A nanobody against a Pseudomonadota acyl carrier protein

The binder covers a largely helical surface of an acyl carrier protein from Pseudomonadota, where exposed isoleucines lie among acidic side chains and neighbouring loops. It is a 125-residue nanobody with three binding loops, CDR1, CDR2 and CDR3, and is numbered sequentially rather than by an antibody scheme. All structures and binding effects described here come from computation, not experiment.

Target sequence: MNSASDRYLQQLSALLKDFTQDWDSATDEPITRETRLFADLSFESIDIIQLIVAIQEEVVKRNVPFDSLLMKEGRYVDDLSVGQIADHLAAQAG

Starting nanobody sequence: DVQLVESGGGLVQPGGSLRLSCAASGRTFSDQIFGWFRQAPGKAREFVVAIDENGKTRDAVSLEGRFTISRDNAKNTVYLQINSLRPEDTAVYYCASLYIWRDLSTGELLLALYWGQGTLVTVSS

The predicted pose of the binder on its target:
């Protein structure tokens, strides 16, 4: 838990800073496990395809299934925390 | 399953324009988010532009608006219009789709990403 998910969190934090650096909503606040994609980083659903691909190309460097990544309700109603993504990668990628 | 087939790549001169097509099949086209990505030799695949199910688009800021995505739901086809081509645009261009599905028994949101085979665009210097 501590090692793998924490390593992915660190990589995701760097990726997300780069990902959002040109956005009007960009901020210097640190990204944490509780940081939410939509509420805190102003993601829209259209940004999810870019993020998933960036994770697969830059963080894990292979296809990782996202079929079981938890979100509630439809495709746009709930949020994902960076910690949830990190935990998912640790469980899938090893 | 979603199948994606890109076409329209080829050799073009700098300053030229090109339109790529991505034919999609296998799932309801109108429910999917589509994106164009590209991969230059020896480099990671990079984001170019995306379009959501409502027609909203998002493009990579570094590409300065030279790349325009569109979708034709009647033809199950996504397009990439590339204008003012530069030698650095030389790459294999990939169409991708994201299907988001809710599992009714668990309430779990499922995300599936599909890729086409790619189409090569070469911009001569």
């Amino acid at each position: 838990m501590n090692s793998a998910s924490d390593r992915y969190l660190q990589q995701l934090s760097a990726l997300l800073k780069d990902f959002t650096q040109d956005w009007d909503s960009a901020t210097d606040e640190p990204i944490t496990r509780e940081t939410r994609l939509f509420a805190d980083l102003s993601f829209e659903s259209i940004d999810i395809i870019q993020l998933i691909v960036a994770i697969q190309e830059e963080v894990v460097k292979r296809n990782v299934p996202f079929d079981s990544l938890l979100m509630k309700e439809g495709r746009y109603v709930d949020d994902l925390s960076v910690g949830q993504i990190a935990d998912h990668l640790a469980a899938q990628a090893g | 399953d979603v199948q994606l087939v890109e076409s329209g790549g080829g050799l073009v001169q700098p300053g030229g324009s090109l339109r790529l097509s991505c034919a999609a099949s296998g799932r309801t086209f109108s429910d999917q988010i589509f994106g164009w990505f590209r991969q230059a030799p020896g480099k990671a695949r990079e984001f170019v532009v995306a379009i959501d199910e409502n027609g909203k688009t998002r493009d990579a800021v570094s590409l300065e608006g030279r790349f325009t995505i569109s979708r034709d739901n009647a033809k199950n086809t996504v397009y990439l219009q590339i204008n003012s081509l530069r030698p650095e645009d030389t790459a294999v261009y990939y169409c991708a789709s994201l299907y988001i599905w809710r599992d009714l028994s668990t309430g779990e949101l499922l995300l599936a990403l599909y890729w086409g085979q790619g189409t090569l665009v070469t911009v001569s210097s």

Each design is compared with the parent sequence, meaning the best one up to that point. Replacements are always in the binder.

The first design has serine in place of Ile33 in CDR1 and valine in place of Leu111 in CDR3. With these installed, the nanobody is predicted to be an inferior binder. Ile33 rests against target Ser45 and Ile49, whereas serine only grazes Ile49. Position 111 trades target Leu69 for Leu70. Lost hydrophobic cover over Ile49 is a plausible cause, and the parent sequence stays.

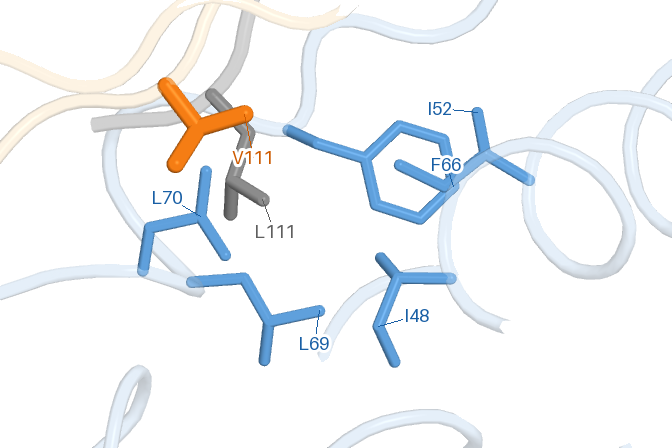
Valine (orange) in place of Leu111 (gray), with target residues in blue, including Leu69 and Leu70. In every panel, a dashed line is a polar contact in that particular model; some don't hold up in repeat predictions, and the text doesn't count them.

With tyrosine in place of Arg58 in CDR2 and lysine in place of Leu110 in CDR3, modelled binding drops sharply. Arg58 forms salt bridges to target Glu44 and Asp47 and lies against Ile46, while Leu110 only brushes target Asp67 and Ser68. The variant cannot be placed reliably on the target, perhaps because neutral tyrosine cannot pair with the two acids. It is set aside.

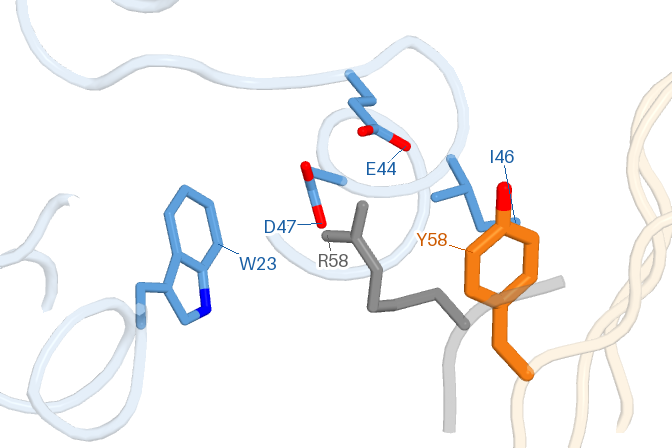
Tyrosine in place of Arg58, near target Glu44, Ile46 and Asp47.

A variant with leucine in place of Lys56 in CDR2, tryptophan in place of Ser97 and isoleucine in place of Leu109, both in CDR3, shows reduced predicted binding. Position 56 loses its salt bridge to target Glu44, and position 97 its faint contact with target Ile49. Ile109 reaches target Tyr76, which apparently does not compensate. The parent sequence is unchanged.

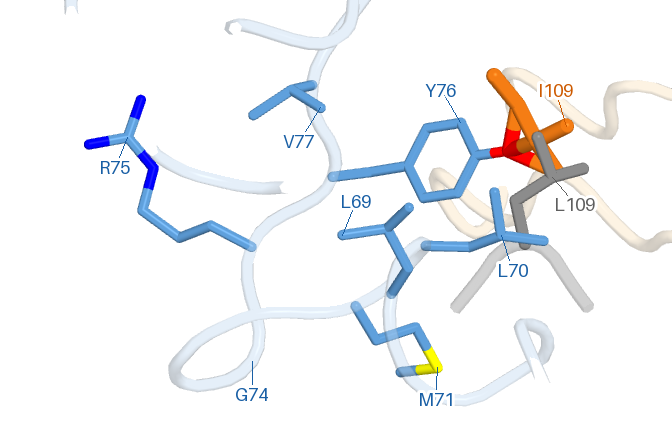
Isoleucine in place of Leu109, near target Leu69 and Tyr76.

Serine in place of Leu98, leucine in place of Ile100 and glutamine in place of Leu110, all in CDR3, are expected to make the binder stick less tightly. Leu98 spans target Ile48, Ile49 and Ile52, but the small, polar serine keeps only Ile49. The other two positions contribute little contact before or after, so uncovering the isoleucines is the likeliest cost. None is retained.

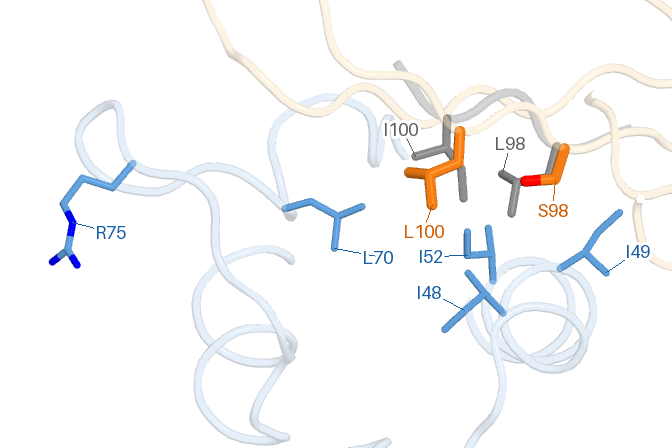
Serine in place of Leu98 and leucine in place of Ile100, near target Ile48, Ile49 and Ile52.

With threonine in place of Arg58, tryptophan in place of Ile100 and arginine in place of Leu111, the nanobody is predicted to be a far inferior binder. No dependable binding geometry emerges. The design removes the charge that pairs with target Glu44 and Asp47 and adds one where leucine met target Leu69. Either could be harmful, and the design is dropped.

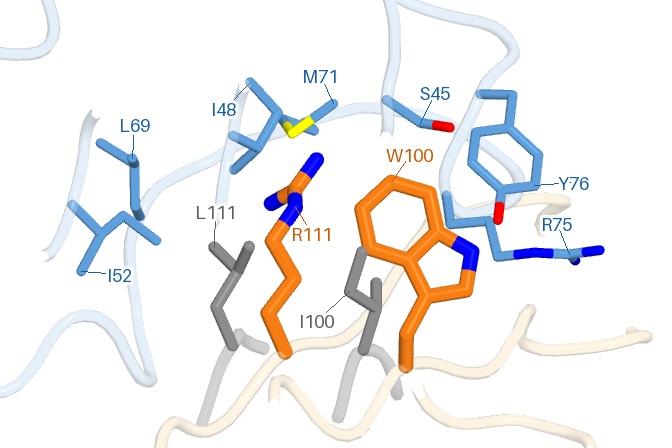
Arginine in place of Leu111 and tryptophan in place of Ile100, overlaid on the earlier pose near target Leu69 and Tyr76.

The next design has tryptophan in place of Ile51 in CDR2, arginine in place of Lys56, tryptophan in place of Ser97 and phenylalanine in place of Leu111. Modelled binding falls steeply. In the parent sequence these positions meet target Ile46, Glu44, Ile49 and Leu69, respectively, the first and third only lightly. All four side chains grow, so crowding may be responsible, but the variant's placement is too uncertain to tell. It goes no further.

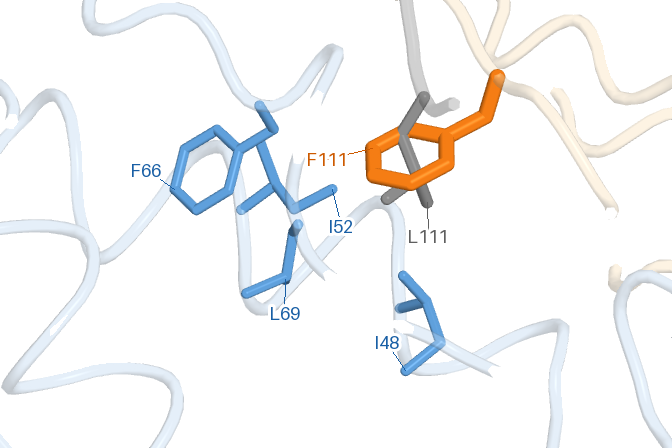
Phenylalanine in place of Leu111, overlaid on the earlier pose near target Phe66 and Leu69.

A variant with glutamine in place of Glu53 in CDR2 and valine in place of Leu111 shows improved predicted binding. The pose shifts, and Val111 leaves target Leu69 to sit against Asp67 and Leu70, with a backbone hydrogen bond to Asp67. Binder Val61 and Ile100 gain target Asp22 and Tyr76, respectively, while binder Ile33 loses target Ser45. Position 53 has no lasting contact in either form, though removing its charge may help near an acidic surface. Val111 also appeared in the first design, so its partner replacement evidently matters. This becomes the parent sequence.

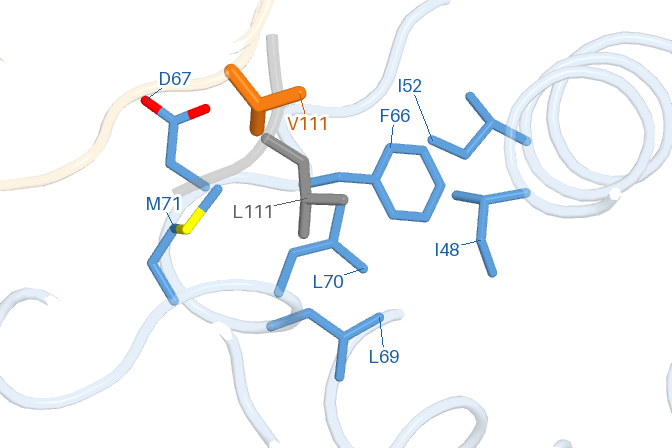
Valine in place of Leu111, near target Asp67, Leu69 and Leu70.

Leucine in place of Phe34 in CDR1, tyrosine in place of Arg58 and alanine in place of Val111 are expected to make the binder stick far less tightly. The complex is poorly defined. Phe34 only skims target Ile49, but alanine offers less surface to target Leu70, and the salt bridges of Arg58 again become impossible. Their loss is a recurring suspect, although never tested alone. The parent sequence stands.

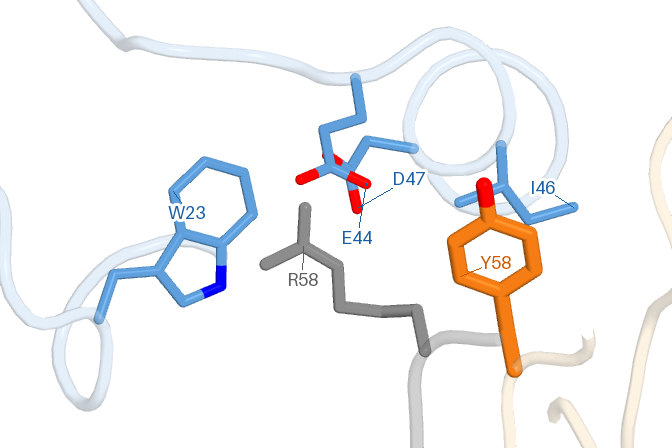
Tyrosine in place of Arg58, beside target Trp23, Glu44, Ile46 and Asp47.

With methionine in place of Asp52 and leucine in place of Thr57, both in CDR2, and phenylalanine in place of Leu98, the nanobody is predicted to be a much poorer binder. Asp52 lies against target Ile46, Thr57 grazes it, and Leu98 covers target Ile48, Ile49 and Ile52. Larger side chains might disturb either site, but without a trustworthy pose the cause stays open. The design is discarded.

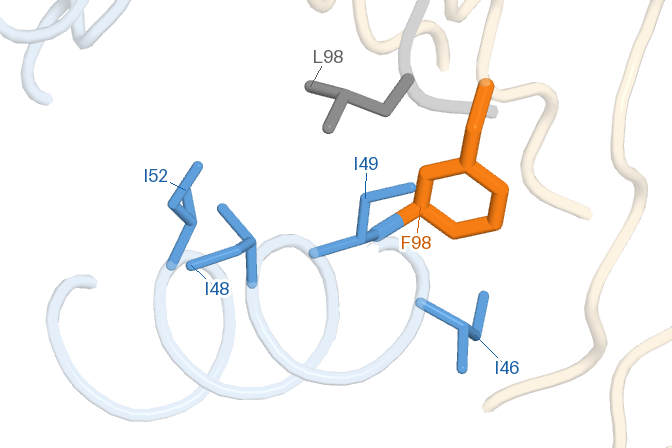
Phenylalanine in place of Leu98, near target Ile48, Ile49 and Ile52.

With phenylalanine in place of Leu98, glycine in place of Tyr99 and serine in place of Leu110, all in CDR3, modelled binding rises. Phe98 keeps the three target isoleucines and extends to Leu70, as suits a broad nonpolar ring. Gly99 brushes target Tyr76, and position 110 stays peripheral. Binder Ile100 gains target Met71 and a backbone hydrogen bond to Tyr76, while binder Leu109 loses target Arg75. Glycine may let the loop settle closer. All three carry forward, suggesting that phenylalanine alone was not the previous design's problem.

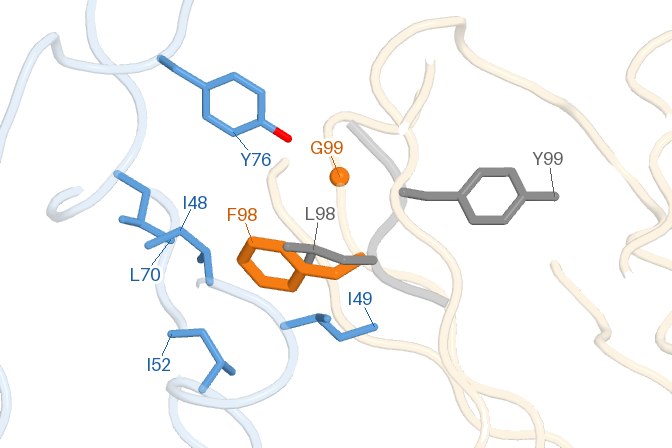
Phenylalanine in place of Leu98 and glycine in place of Tyr99, near target Ile48, Ile49, Ile52, Leu70 and Tyr76.

A variant with serine in place of Asp52 and tyrosine in place of Phe98 shows greatly reduced predicted binding. Both positions keep their target partners, but binder Val111 loses its hydrogen bond to target Asp67 and its contact with Leu70. The added hydroxyl may sit badly in the hydrophobic patch and displace CDR3, or Asp52 may be needed to shape CDR2. Neither replacement is kept.

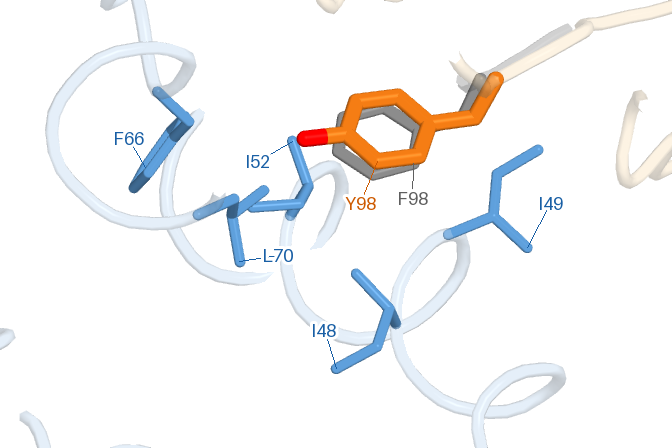
Tyrosine in place of Phe98, near target Ile48, Ile49, Ile52 and Leu70.

Tryptophan in place of Ser110 and arginine in place of Leu113, both in CDR3, are expected to loosen binding considerably. Ser110 only skims target Asp67 and Met71, whereas Leu113 covers target Ile49 and Val53. The variant has no well-defined position on the target. A charge against those nonpolar residues is probably unfavourable, and tryptophan's bulk may contribute. The parent sequence remains.

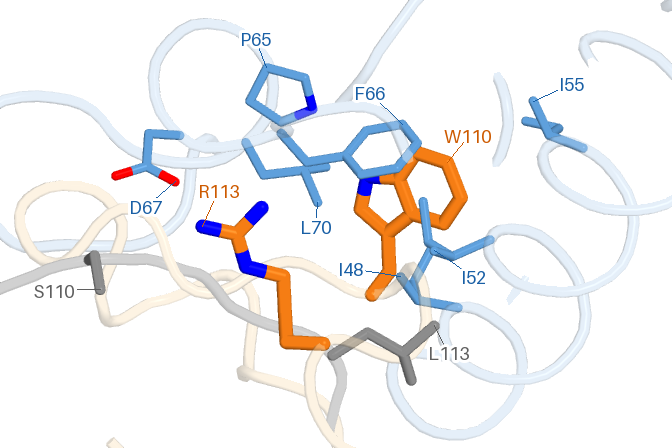
Arginine in place of Leu113 and tryptophan in place of Ser110, overlaid on the earlier pose near target Ile52, Asp67 and Leu70.

With valine in place of Ile51, threonine in place of Asp52, arginine in place of Lys56 and valine in place of Ser110, the nanobody is predicted to be a far inferior binder. Its placement is again unreliable. Three replacements fall in the stretch of CDR2 that meets target Glu44 and Ile46, so this loop may depend on exact shape even when position 56 stays positive. The design is not adopted.

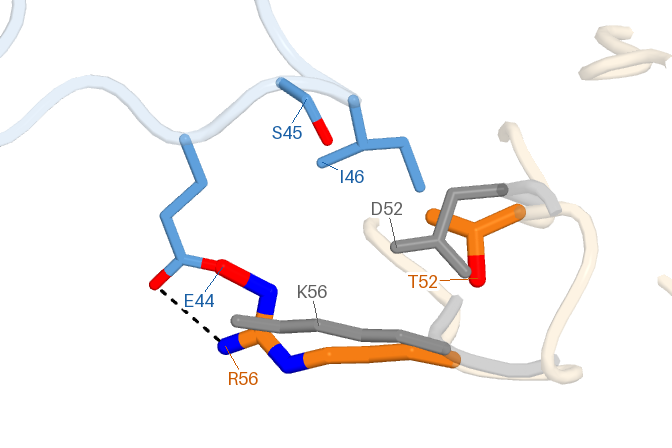
Arginine in place of Lys56 and threonine in place of Asp52, near target Glu44, Ser45 and Ile46.

Another design has glutamate in place of Asp31 in CDR1, tryptophan in place of Gln53, and proline in place of Leu104 and aspartate in place of Leu109 in CDR3. Modelled binding rises. Unlike glutamine, Trp53 reaches the target, lying against Ser45 and Tyr76, which Glu31 also brushes. Asp109 firms up a light contact with target Met71, and binder Arg102 gains a hydrogen bond to the backbone of target Gly74. Pro104 makes no stable contact. The new aromatic packing is a plausible contributor, and all four enter the parent sequence.

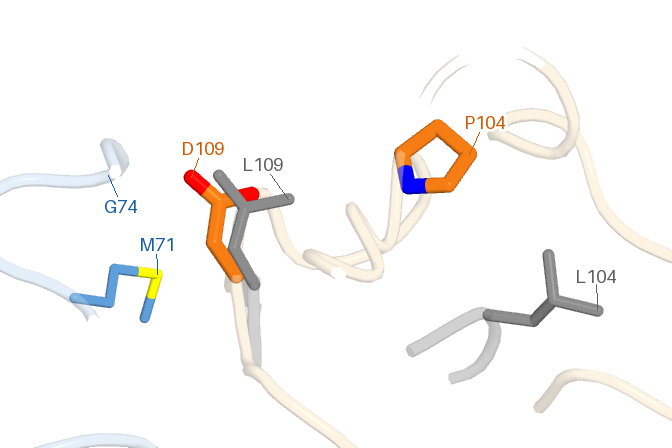
Aspartate in place of Leu109 and proline in place of Leu104, with target Met71 and Gly74.

A variant with leucine in place of each of Phe98, Ser110 and Val111 shows essentially unchanged predicted binding. Position 98 gives up target Leu70, and position 110 stays marginal. Leu111 loses target Phe66 and the hydrogen bond to Asp67 but adds Leu70 and Tyr76. Binder Phe37 and Asp109 pick up target Ile49 and Gly74, respectively. Gains and losses seem to cancel, and the parent sequence is retained.

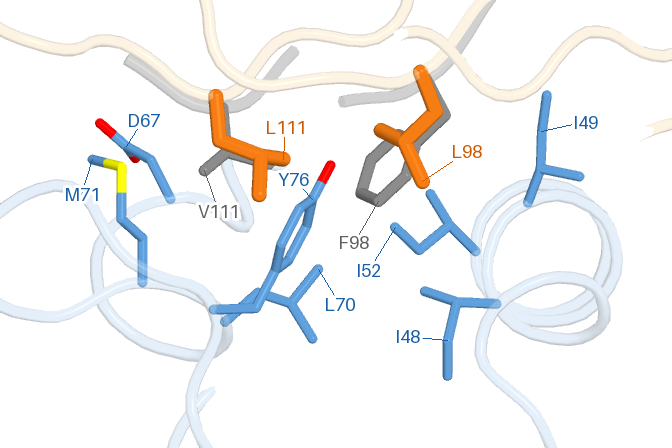
Leucine in place of Phe98 and of Val111, near target Ile48, Ile49, Ile52, Asp67 and Leu70.

Serine in place of Thr28 in CDR1, with tyrosine in place of Trp101 and valine in place of Ser110 in CDR3, is expected to make the binder stick more tightly. Positions 28 and 101 have no persistent target contact before or after, and Val110 grazes target Asp67 and Met71 just as serine did. The contacts do not explain the gain. All three replacements are kept.

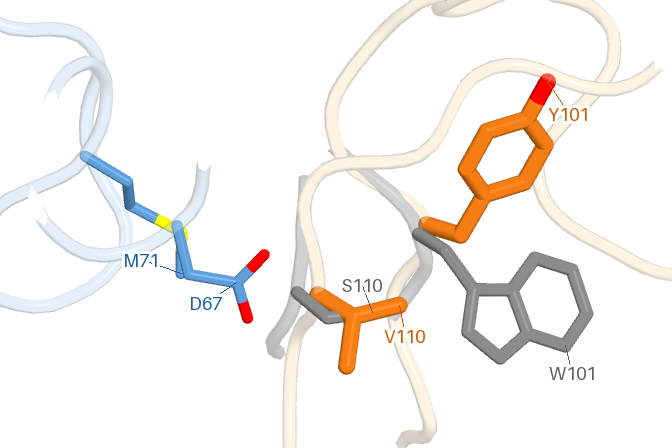
Valine in place of Ser110 and tyrosine in place of Trp101, with target Asp67 and Met71.

This last design is the best overall, with a confidently modelled interface and far better predicted binding than the starting nanobody. It differs from the start by Ser28, Glu31, Trp53, Phe98, Gly99, Tyr101, Pro104, Asp109, Val110 and Val111.

Final nanobody sequence: DVQLVESGGGLVQPGGSLRLSCAASGRSFSEQIFGWFRQAPGKAREFVVAIDWNGKTRDAVSLEGRFTISRDNAKNTVYLQINSLRPEDTAVYYCASFGIYRDPSTGEDVVALYWGQGTLVTVSS

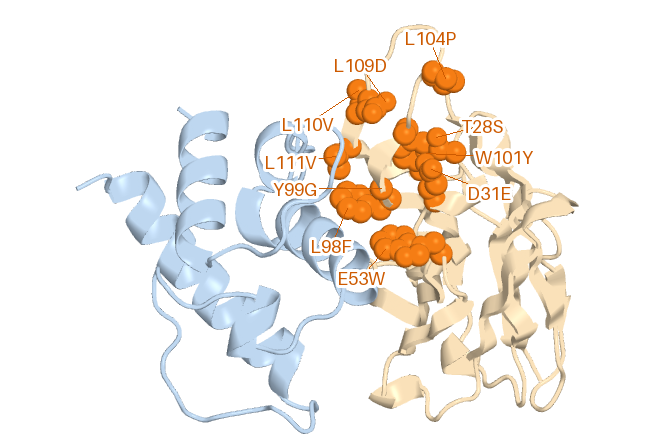
The final complex, with the target pale blue, the binder pale orange and side chains that differ from the start as orange spheres.

Although no replacement was tested alone, the predictions favour nonpolar cover over target Ile48, Ile49, Ile52 and Val53. Phenylalanine or leucine at binder position 98 supplies it, together with Ile33, Leu113 and framework Phe37 and Trp115. They also favour positive charges facing the target's acids: binder Arg58 against Glu44 and Asp47, Lys56 against Glu44, and framework Arg45 against Glu57. Along the target's loops, the preferred binder has valine or leucine at 111 near Asp67 and Met71, Ile100 and Trp53 against Tyr76, and Arg102 bonded to Gly74, while position 110 accepts several side chains. The predictions argue against polar or charged side chains at binder positions 33, 98 and 113, and against replacing Asp52, Lys56 or Arg58, since every design that does so fares worse.